The surface this nanobody covers combines a helix bearing acidic and hydrophobic side chains, a hydrophobic patch of strands, and neighbouring loops with exposed aspartates. It belongs to the Na+-translocating membrane potential-generating system MpsC domain-containing protein from Paenibacillaceae.

Target sequence: MMIAKGNEMTELKKLLSRFYNEVNKEIYGFGVNQLKISIEDNIIHFLVKHQRIVALKALELRHASTKLAVDHALHSEFKLRFLEKVEAETDLKVVSILRDYDPSTEWASTLAILE

Starting nanobody: QVQLVESGGGLVQPGGSLRLSCAASGSISVLSAMGWYRQAPGKQRELVAHITTFGFTDYADSVKGRFTISRDNAKNTVYLQMNSLKPEDTAVYYCNEERYTLRELVSGRRGGDDSWGQGTQVTVSS

Predicted complex (target, then binder):
Amino acid sequence: MMIAKGNEMTELKKLLSRFYNEVNKEIYGFGVNQLKISIEDNIIHFLVKHQRIVALKALELRHASTKLAVDHALHSEFKLRFLEKVEAETDLKVVSILRDYDPSTEWASTLAILE
Amino acid sequence: QVQLVESGGGLVQPGGSLRLSCAASGSISVLSAMGWYRQAPGKQRELVAHITTFGFTDYADSVKGRFTISRDNAKNTVYLQMNSLKPEDTAVYYCNEERYTLRELVSGRRGGDDSWGQGTQVTVSS
Repeated sequence: MMIAKGNEMTELKKLLSRFYNEVNKEIYGFGVNQLKISIEDNIIHFLVKHQRIVALKALELRHASTKLAVDHALHSEFKLRFLEKVEAETDLKVVSILRDYDPSTEWASTLAILE
Repeated sequence: QVQLVESGGGLVQPGGSLRLSCAASGSISVLSAMGWYRQAPGKQRELVAHITTFGFTDYADSVKGRFTISRDNAKNTVYLQMNSLKPEDTAVYYCNEERYTLRELVSGRRGGDDSWGQGTQVTVSS
């Protein structure tokens, strides 16, 4: 059976974009401003721009360690909820999610590694 | 662990119509295609039509314009509407589900993990 690679890829990216936006809104309060999805082999990369949590900026000078702990917890929560969303709505099996966010430029990179 | 159950076959006169159904049990796959193959006595099984989870279709040349495949993802069921039936369409029609990995989607190459139904007879005869 032949698969129309371009068409299937486009629809898969639309689905993943919806998941990403929903989880981002739950965690950071906003959907994303820009989202680019690249898929190679068993790896999905999300390059994203989204608003930072303004309250965390207030912690930068006098509460840096608390800010770092909150940032870490938010990353962990995003990874868990995104994994849950993917596995609840698809049969895709996610092995690992790697993520970083630069609040000063509002860019995030999220890599999902699948089986 | 996917079980496929076909229905809707039967005897029909040339020019008639039939609608085949195939219900899949088990978990839903986002990277899959379901389809219909047919096998006439003494012949090899051949693809008739397939449809992916996202709704993209392909048809054998011999049925284009006469057959329409559709899919209801909520029921995990595919349908084959067969119009303008000819004696040459006489065969056992088998439902098939092929699941593929992300790697297979990216490469365009298939590893071939298929599930098959038991078949339903379609006979086009006066």

Every structure and outcome here is a computed view of the interface, not a laboratory measurement. Numbering is sequential along each chain and follows no antibody scheme. All changes are in the binder, and each round is built on, and compared with, the running best.

## Round 1

Arg103 in CDR3 lies against target Asn42 and forms a salt bridge with Asp41, while binder Val106 only grazes the target. How would you describe the impact of Arg103 to Ser and Val106 to Met on binding?

Strongly negative, by prediction, so the starting design stays. No reliable pose emerges. Losing the salt bridge is a plausible cause, though neither change is tested alone.

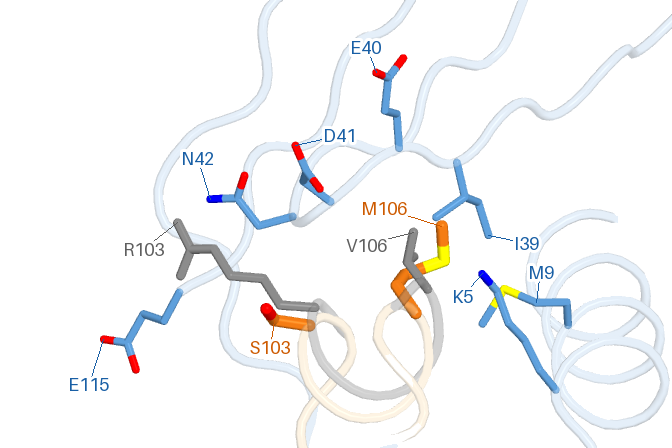
Arg103 to Ser and Val106 to Met near target Asp41 and Asn42, with old side chains gray, new ones orange and target residues blue. Dashes in these pictures mark polar contacts in a single prediction; the description keeps to bonds found in a majority of the models.

## Round 2

Ser29 in CDR1 hydrogen-bonds to target Asp91, and binder Val106 brushes target Met9, Ile39, Glu40 and Asp41. What do Ser29 to Asn and Val106 to Ala do to the interaction?

They loosen it in the model and are dropped. Asn29 keeps the hydrogen bond, Ala106 remains peripheral, and binder Leu102 gains target Leu114, so the contacts do not explain the decline.

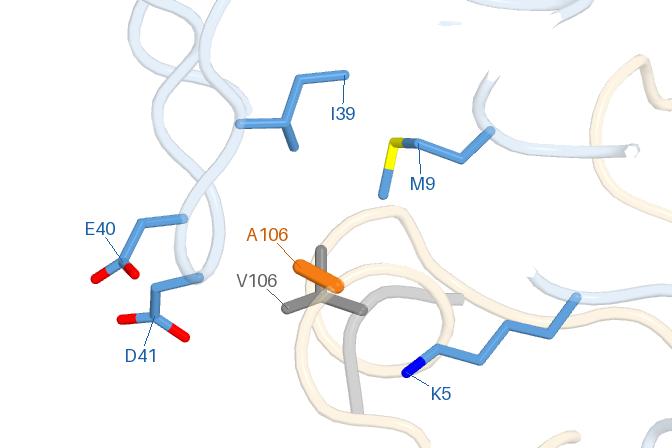
Val106 to Ala beside target Met9, Ile39 and Asp41.

## Round 3

Val30 rests on target Thr90 and Leu92, and both its backbone and binder Ser29 hydrogen-bond to target Asp91. How do Ser29 to Gly and Val30 to Leu affect recognition?

Predicted recognition improves, making this the running best. Gly29 gives up its hydrogen bond, but Leu30 keeps valine's contacts and reaches target Leu15, while binder Arg99 gains a salt bridge to target Asp91. Either the added hydrophobic contact or the new charge pair could account for the gain.

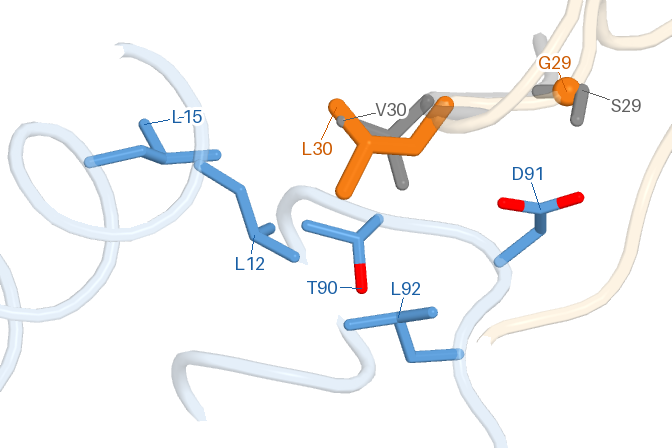
Ser29 to Gly and Val30 to Leu near target Leu15, Thr90, Asp91 and Leu92.

## Round 4

Phe54 in CDR2 covers the target helix at Glu8, Glu11 and Leu12, and binder Leu102 sits on target Ile39, Asn42 and Ile44. What do Phe54 to Thr and Leu102 to Thr do to affinity?

They lower predicted affinity sharply and are discarded. The binder cannot be placed with confidence, probably because small, polar threonines cover hydrophobic surfaces poorly.

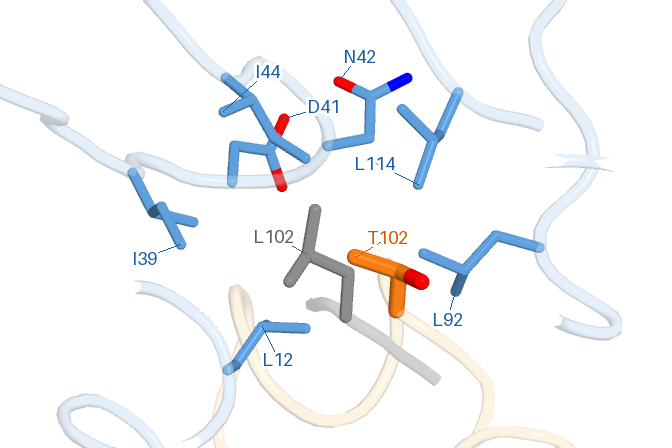
Leu102 to Thr, laid onto the earlier pose, near target Ile39, Ile44 and Leu114.

## Round 5

Leu30 contacts target Leu15 and the loop from Thr90 to Leu92, while binder Thr52 hydrogen-bonds to target Glu8. What is the impact of Leu30 to Met and Thr52 to Pro on binding?

Very negative, the model suggests, and the running best stands. There is no dependable pose. Proline lacks threonine's hydroxyl and may distort CDR2, although methionine could contribute too.

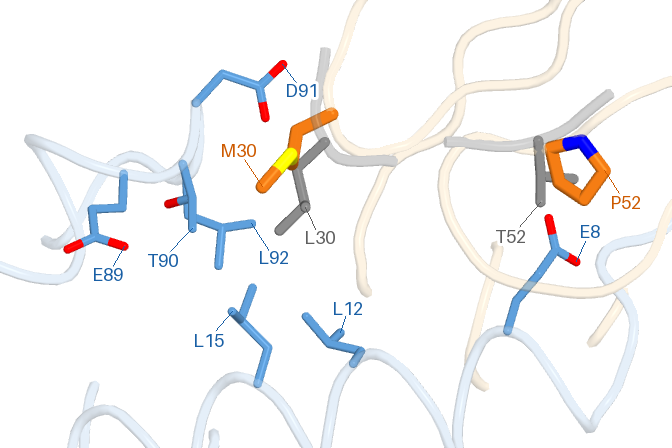
Leu30 to Met and Thr52 to Pro near target Glu8, Leu15 and Leu92.

## Round 6

Leu105 in CDR3 lies against target Glu8 and Met9. What does Leu105 to Phe do to the interaction?

It tightens the modelled interaction and is carried forward. The ring keeps both contacts and adds target Ala4 and Leu12, and binder Leu31 now meets that leucine too. Broader coverage of the helix apparently outweighs a lost hydrogen bond between binder Tyr100 and target Glu8.

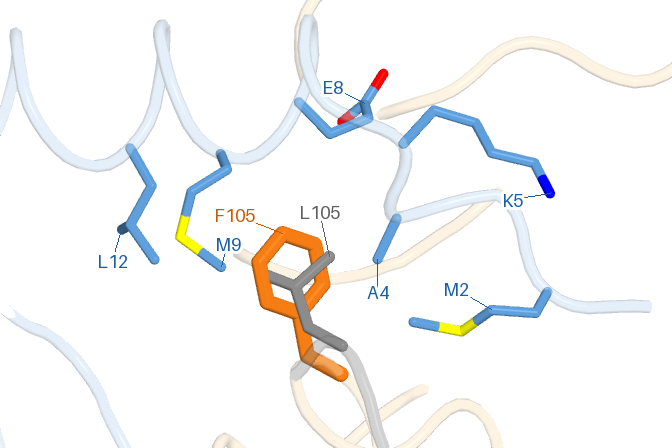
Leu105 to Phe beside target Ala4, Glu8, Met9 and Leu12.

## Round 7

Asp58 in CDR2 has no consistent contact with the target. What effect does Asp58 to Glu have on recognition?

Predicted recognition looks essentially the same, so Asp58 stays. The longer side chain just grazes target Met1, presumably too lightly to matter.

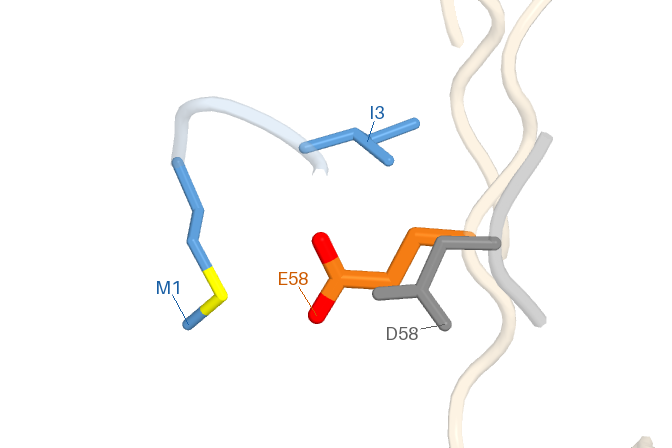
Asp58 to Glu near target Met1 and Ile3.

## Round 8

Arg103 pairs with target Asp41 and hydrogen-bonds to Asn42, while binder Phe105 covers target Ala4, Glu8, Met9 and Leu12. What happens to affinity with Arg103 to Ser and Phe105 to Asp?

Computed affinity falls steeply, no trustworthy pose is found, and neither change is kept. The likely trouble is that the pair removes a salt bridge and puts a negative charge against an acidic, partly hydrophobic helix.

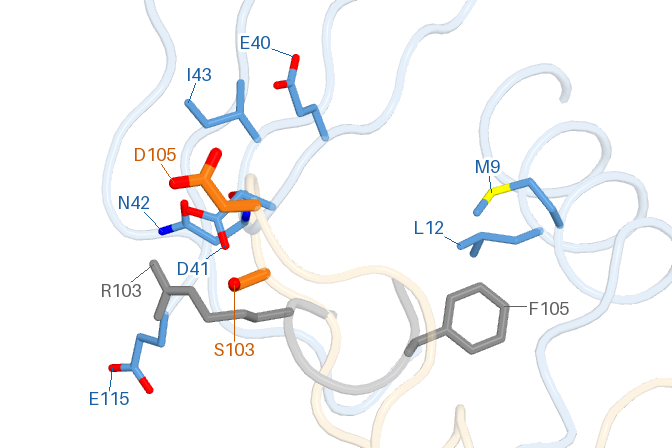
Arg103 to Ser and Phe105 to Asp, laid onto the earlier pose, near target Met9, Leu12 and Asp41.

## Round 9

Leu30 touches target Leu15, Thr90 and Leu92, while binder Tyr100 now only skims target Met1 and Ile3. How would you describe the impact of Leu30 to Val and Tyr100 to Arg?

Positive for predicted binding, and this becomes the running best. Val30 loses target Leu15 but holds the loop, and Arg100 forms a salt bridge with target Glu8. That charge pair is an appealing explanation, though the two changes are not separated.

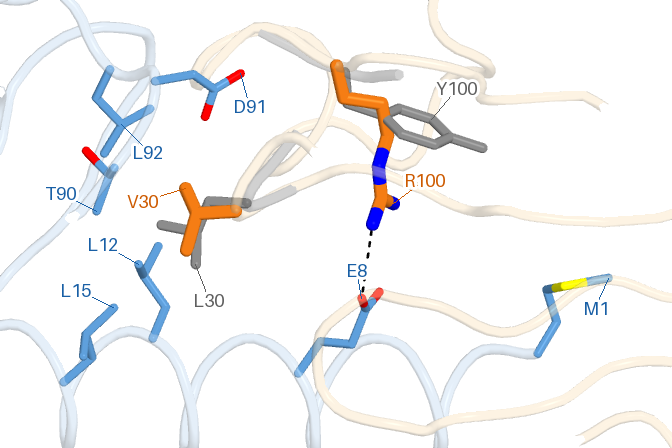
Leu30 to Val and Tyr100 to Arg near target Glu8, Leu15 and Leu92.

## Round 10

Arg99 forms a salt bridge with target Asp91. What does Arg99 to Leu do to the interaction?

It is predicted to loosen it, so Arg99 stays. Leucine scarcely reaches the aspartate, and a new contact between binder His50 and target Met1 does not compensate. This single change suggests that the charge pair matters.

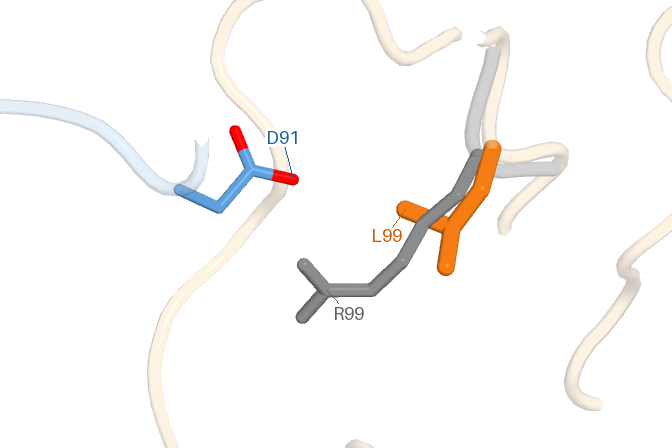
Arg99 to Leu beside target Asp91.

## Round 11

Arg100 pairs with target Glu8, and binder Phe105 rests on target Glu8, Met9 and Leu12. How does recognition respond to Arg100 to Ile and Phe105 to Leu?

Modelled recognition suffers greatly, and both are dropped. Ile100 meets target Ile3, and Leu105 meets target Lys5 and Met9. Binder Phe54 gains helix contacts, but binder Leu31 and Leu102 lose hydrophobic ones. The missing salt bridge and the smaller side chain at 105 may both contribute.

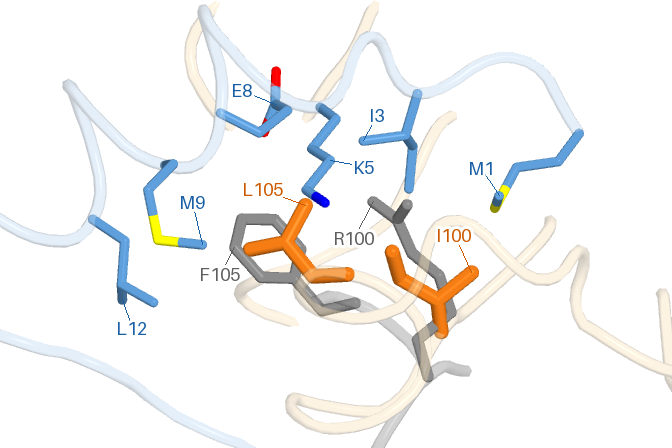
Arg100 to Ile and Phe105 to Leu near target Ile3, Glu8, Met9 and Leu12.

## Round 12

Arg100 bridges to target Glu8, while binder Val106 lightly touches target Met9, Ile39 and Asp41. What do Arg100 to Tyr and Val106 to His do to affinity?

They lower expected affinity by a wide margin, leaving the running best in place. Tyr100 lies on target Met2, and His106 makes hydrogen bonds with target Lys5 and Asp41. These additions apparently cannot offset losing the salt bridge and the contacts of binder Phe105 and Leu31 with target Leu12 and Leu92, respectively.

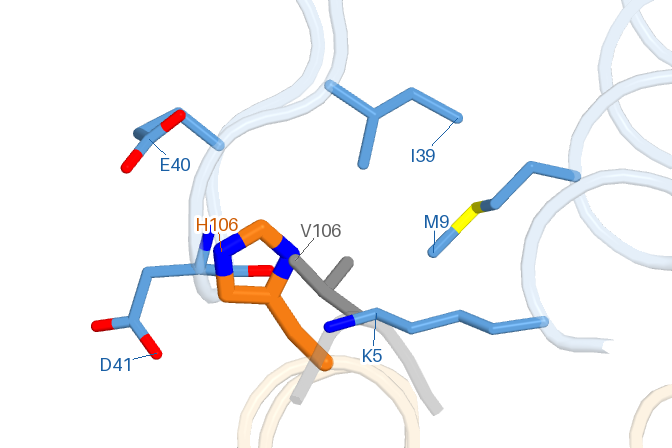
Val106 to His beside target Lys5, Glu40 and Asp41.

## Round 13

Phe56 lies along target Asn7, Glu8 and Glu11, whereas binder Gly112 has no stable target contact. What impact do Phe56 to Tyr and Gly112 to Ser have on binding?

Negligible, by prediction, and neither is adopted. Tyr56 retains target Asn7 and Glu8, and Ser112 stays unengaged. Either aromatic ring seems to serve here.

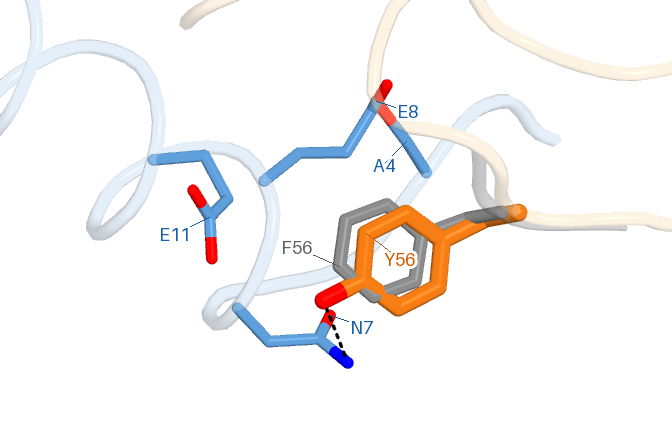
Phe56 to Tyr beside target Asn7, Glu8 and Glu11.

## Round 14

Val30 sits against target Thr90 and Leu92, and binder Arg100 pairs with target Glu8. What do Val30 to Asn and Arg100 to Tyr do to the interaction?

They loosen the computed interaction severely and are set aside. No convincing pose results, plausibly because a polar amide faces a hydrophobic spot just as a charge pair disappears.

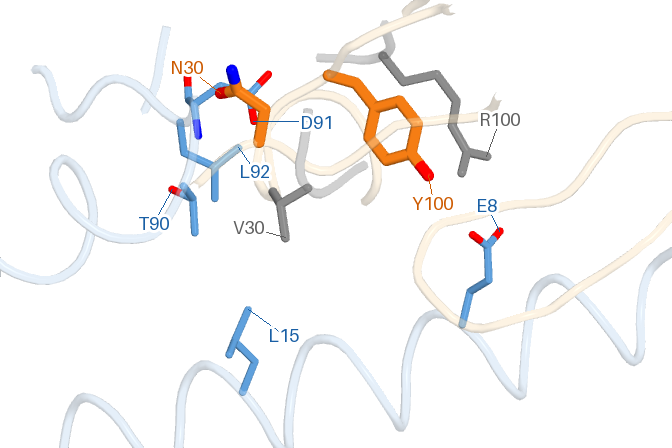
Val30 to Asn and Arg100 to Tyr, laid onto the earlier pose, near target Glu8, Thr90 and Leu92.

## Round 15

Asp58 still lacks a steady partner on the target. With Arg100 now in the binder, how does Asp58 to Glu affect recognition?

Predicted recognition is again about the same, and Asp58 remains. Glu58 merely brushes target Met1 and Met2, which suggests a position on the fringe of the interface.

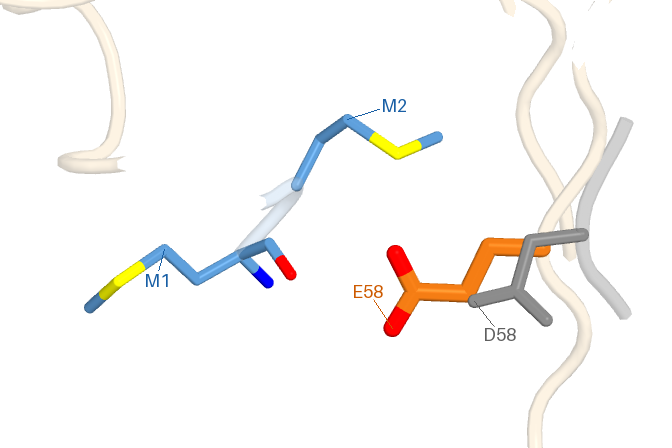
Asp58 to Glu near target Met1 and Met2.

## What this target wants

The overall best comes from round 9 and differs from the start by Ser29 to Gly, Tyr100 to Arg and Leu105 to Phe. Its interface is modelled with confidence, and its predicted binding is far better than the starting design's.

Final nanobody: QVQLVESGGGLVQPGGSLRLSCAASGSIGVLSAMGWYRQAPGKQRELVAHITTFGFTDYADSVKGRFTISRDNAKNTVYLQMNSLKPEDTAVYYCNEERRTLREFVSGRRGGDDSWGQGTQVTVSS

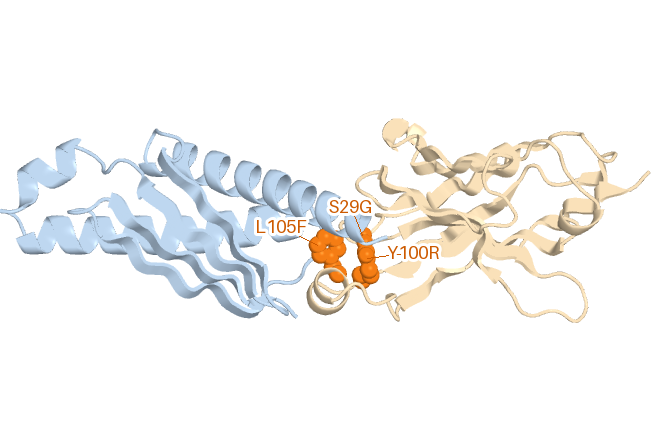
The final complex, with the target pale blue, the binder pale orange and side chains that differ from the start as orange spheres.

The predictions favor positive CDR3 side chains opposite the target's acids: binder Arg99, Arg100 and Arg103 pair with target Asp91, Glu8 and Asp41, respectively. Only Arg99 is tested alone, but every variant that removes either of the others fares far worse.

They also favor hydrophobic coverage. Binder Phe105, Phe54 and Leu31 gather around target Leu12, binder Leu102 covers the strands, and valine or leucine at binder position 30 meets target Leu92. Binder Thr52 supplies a hydrogen bond to target Glu8, beside phenylalanine or tyrosine at binder position 56.

The modest changes tried at binder positions 58 and 112 offer no predicted gain. The results argue against removing the arginines or making the hydrophobic anchors smaller or polar and, less certainly, against proline at position 52.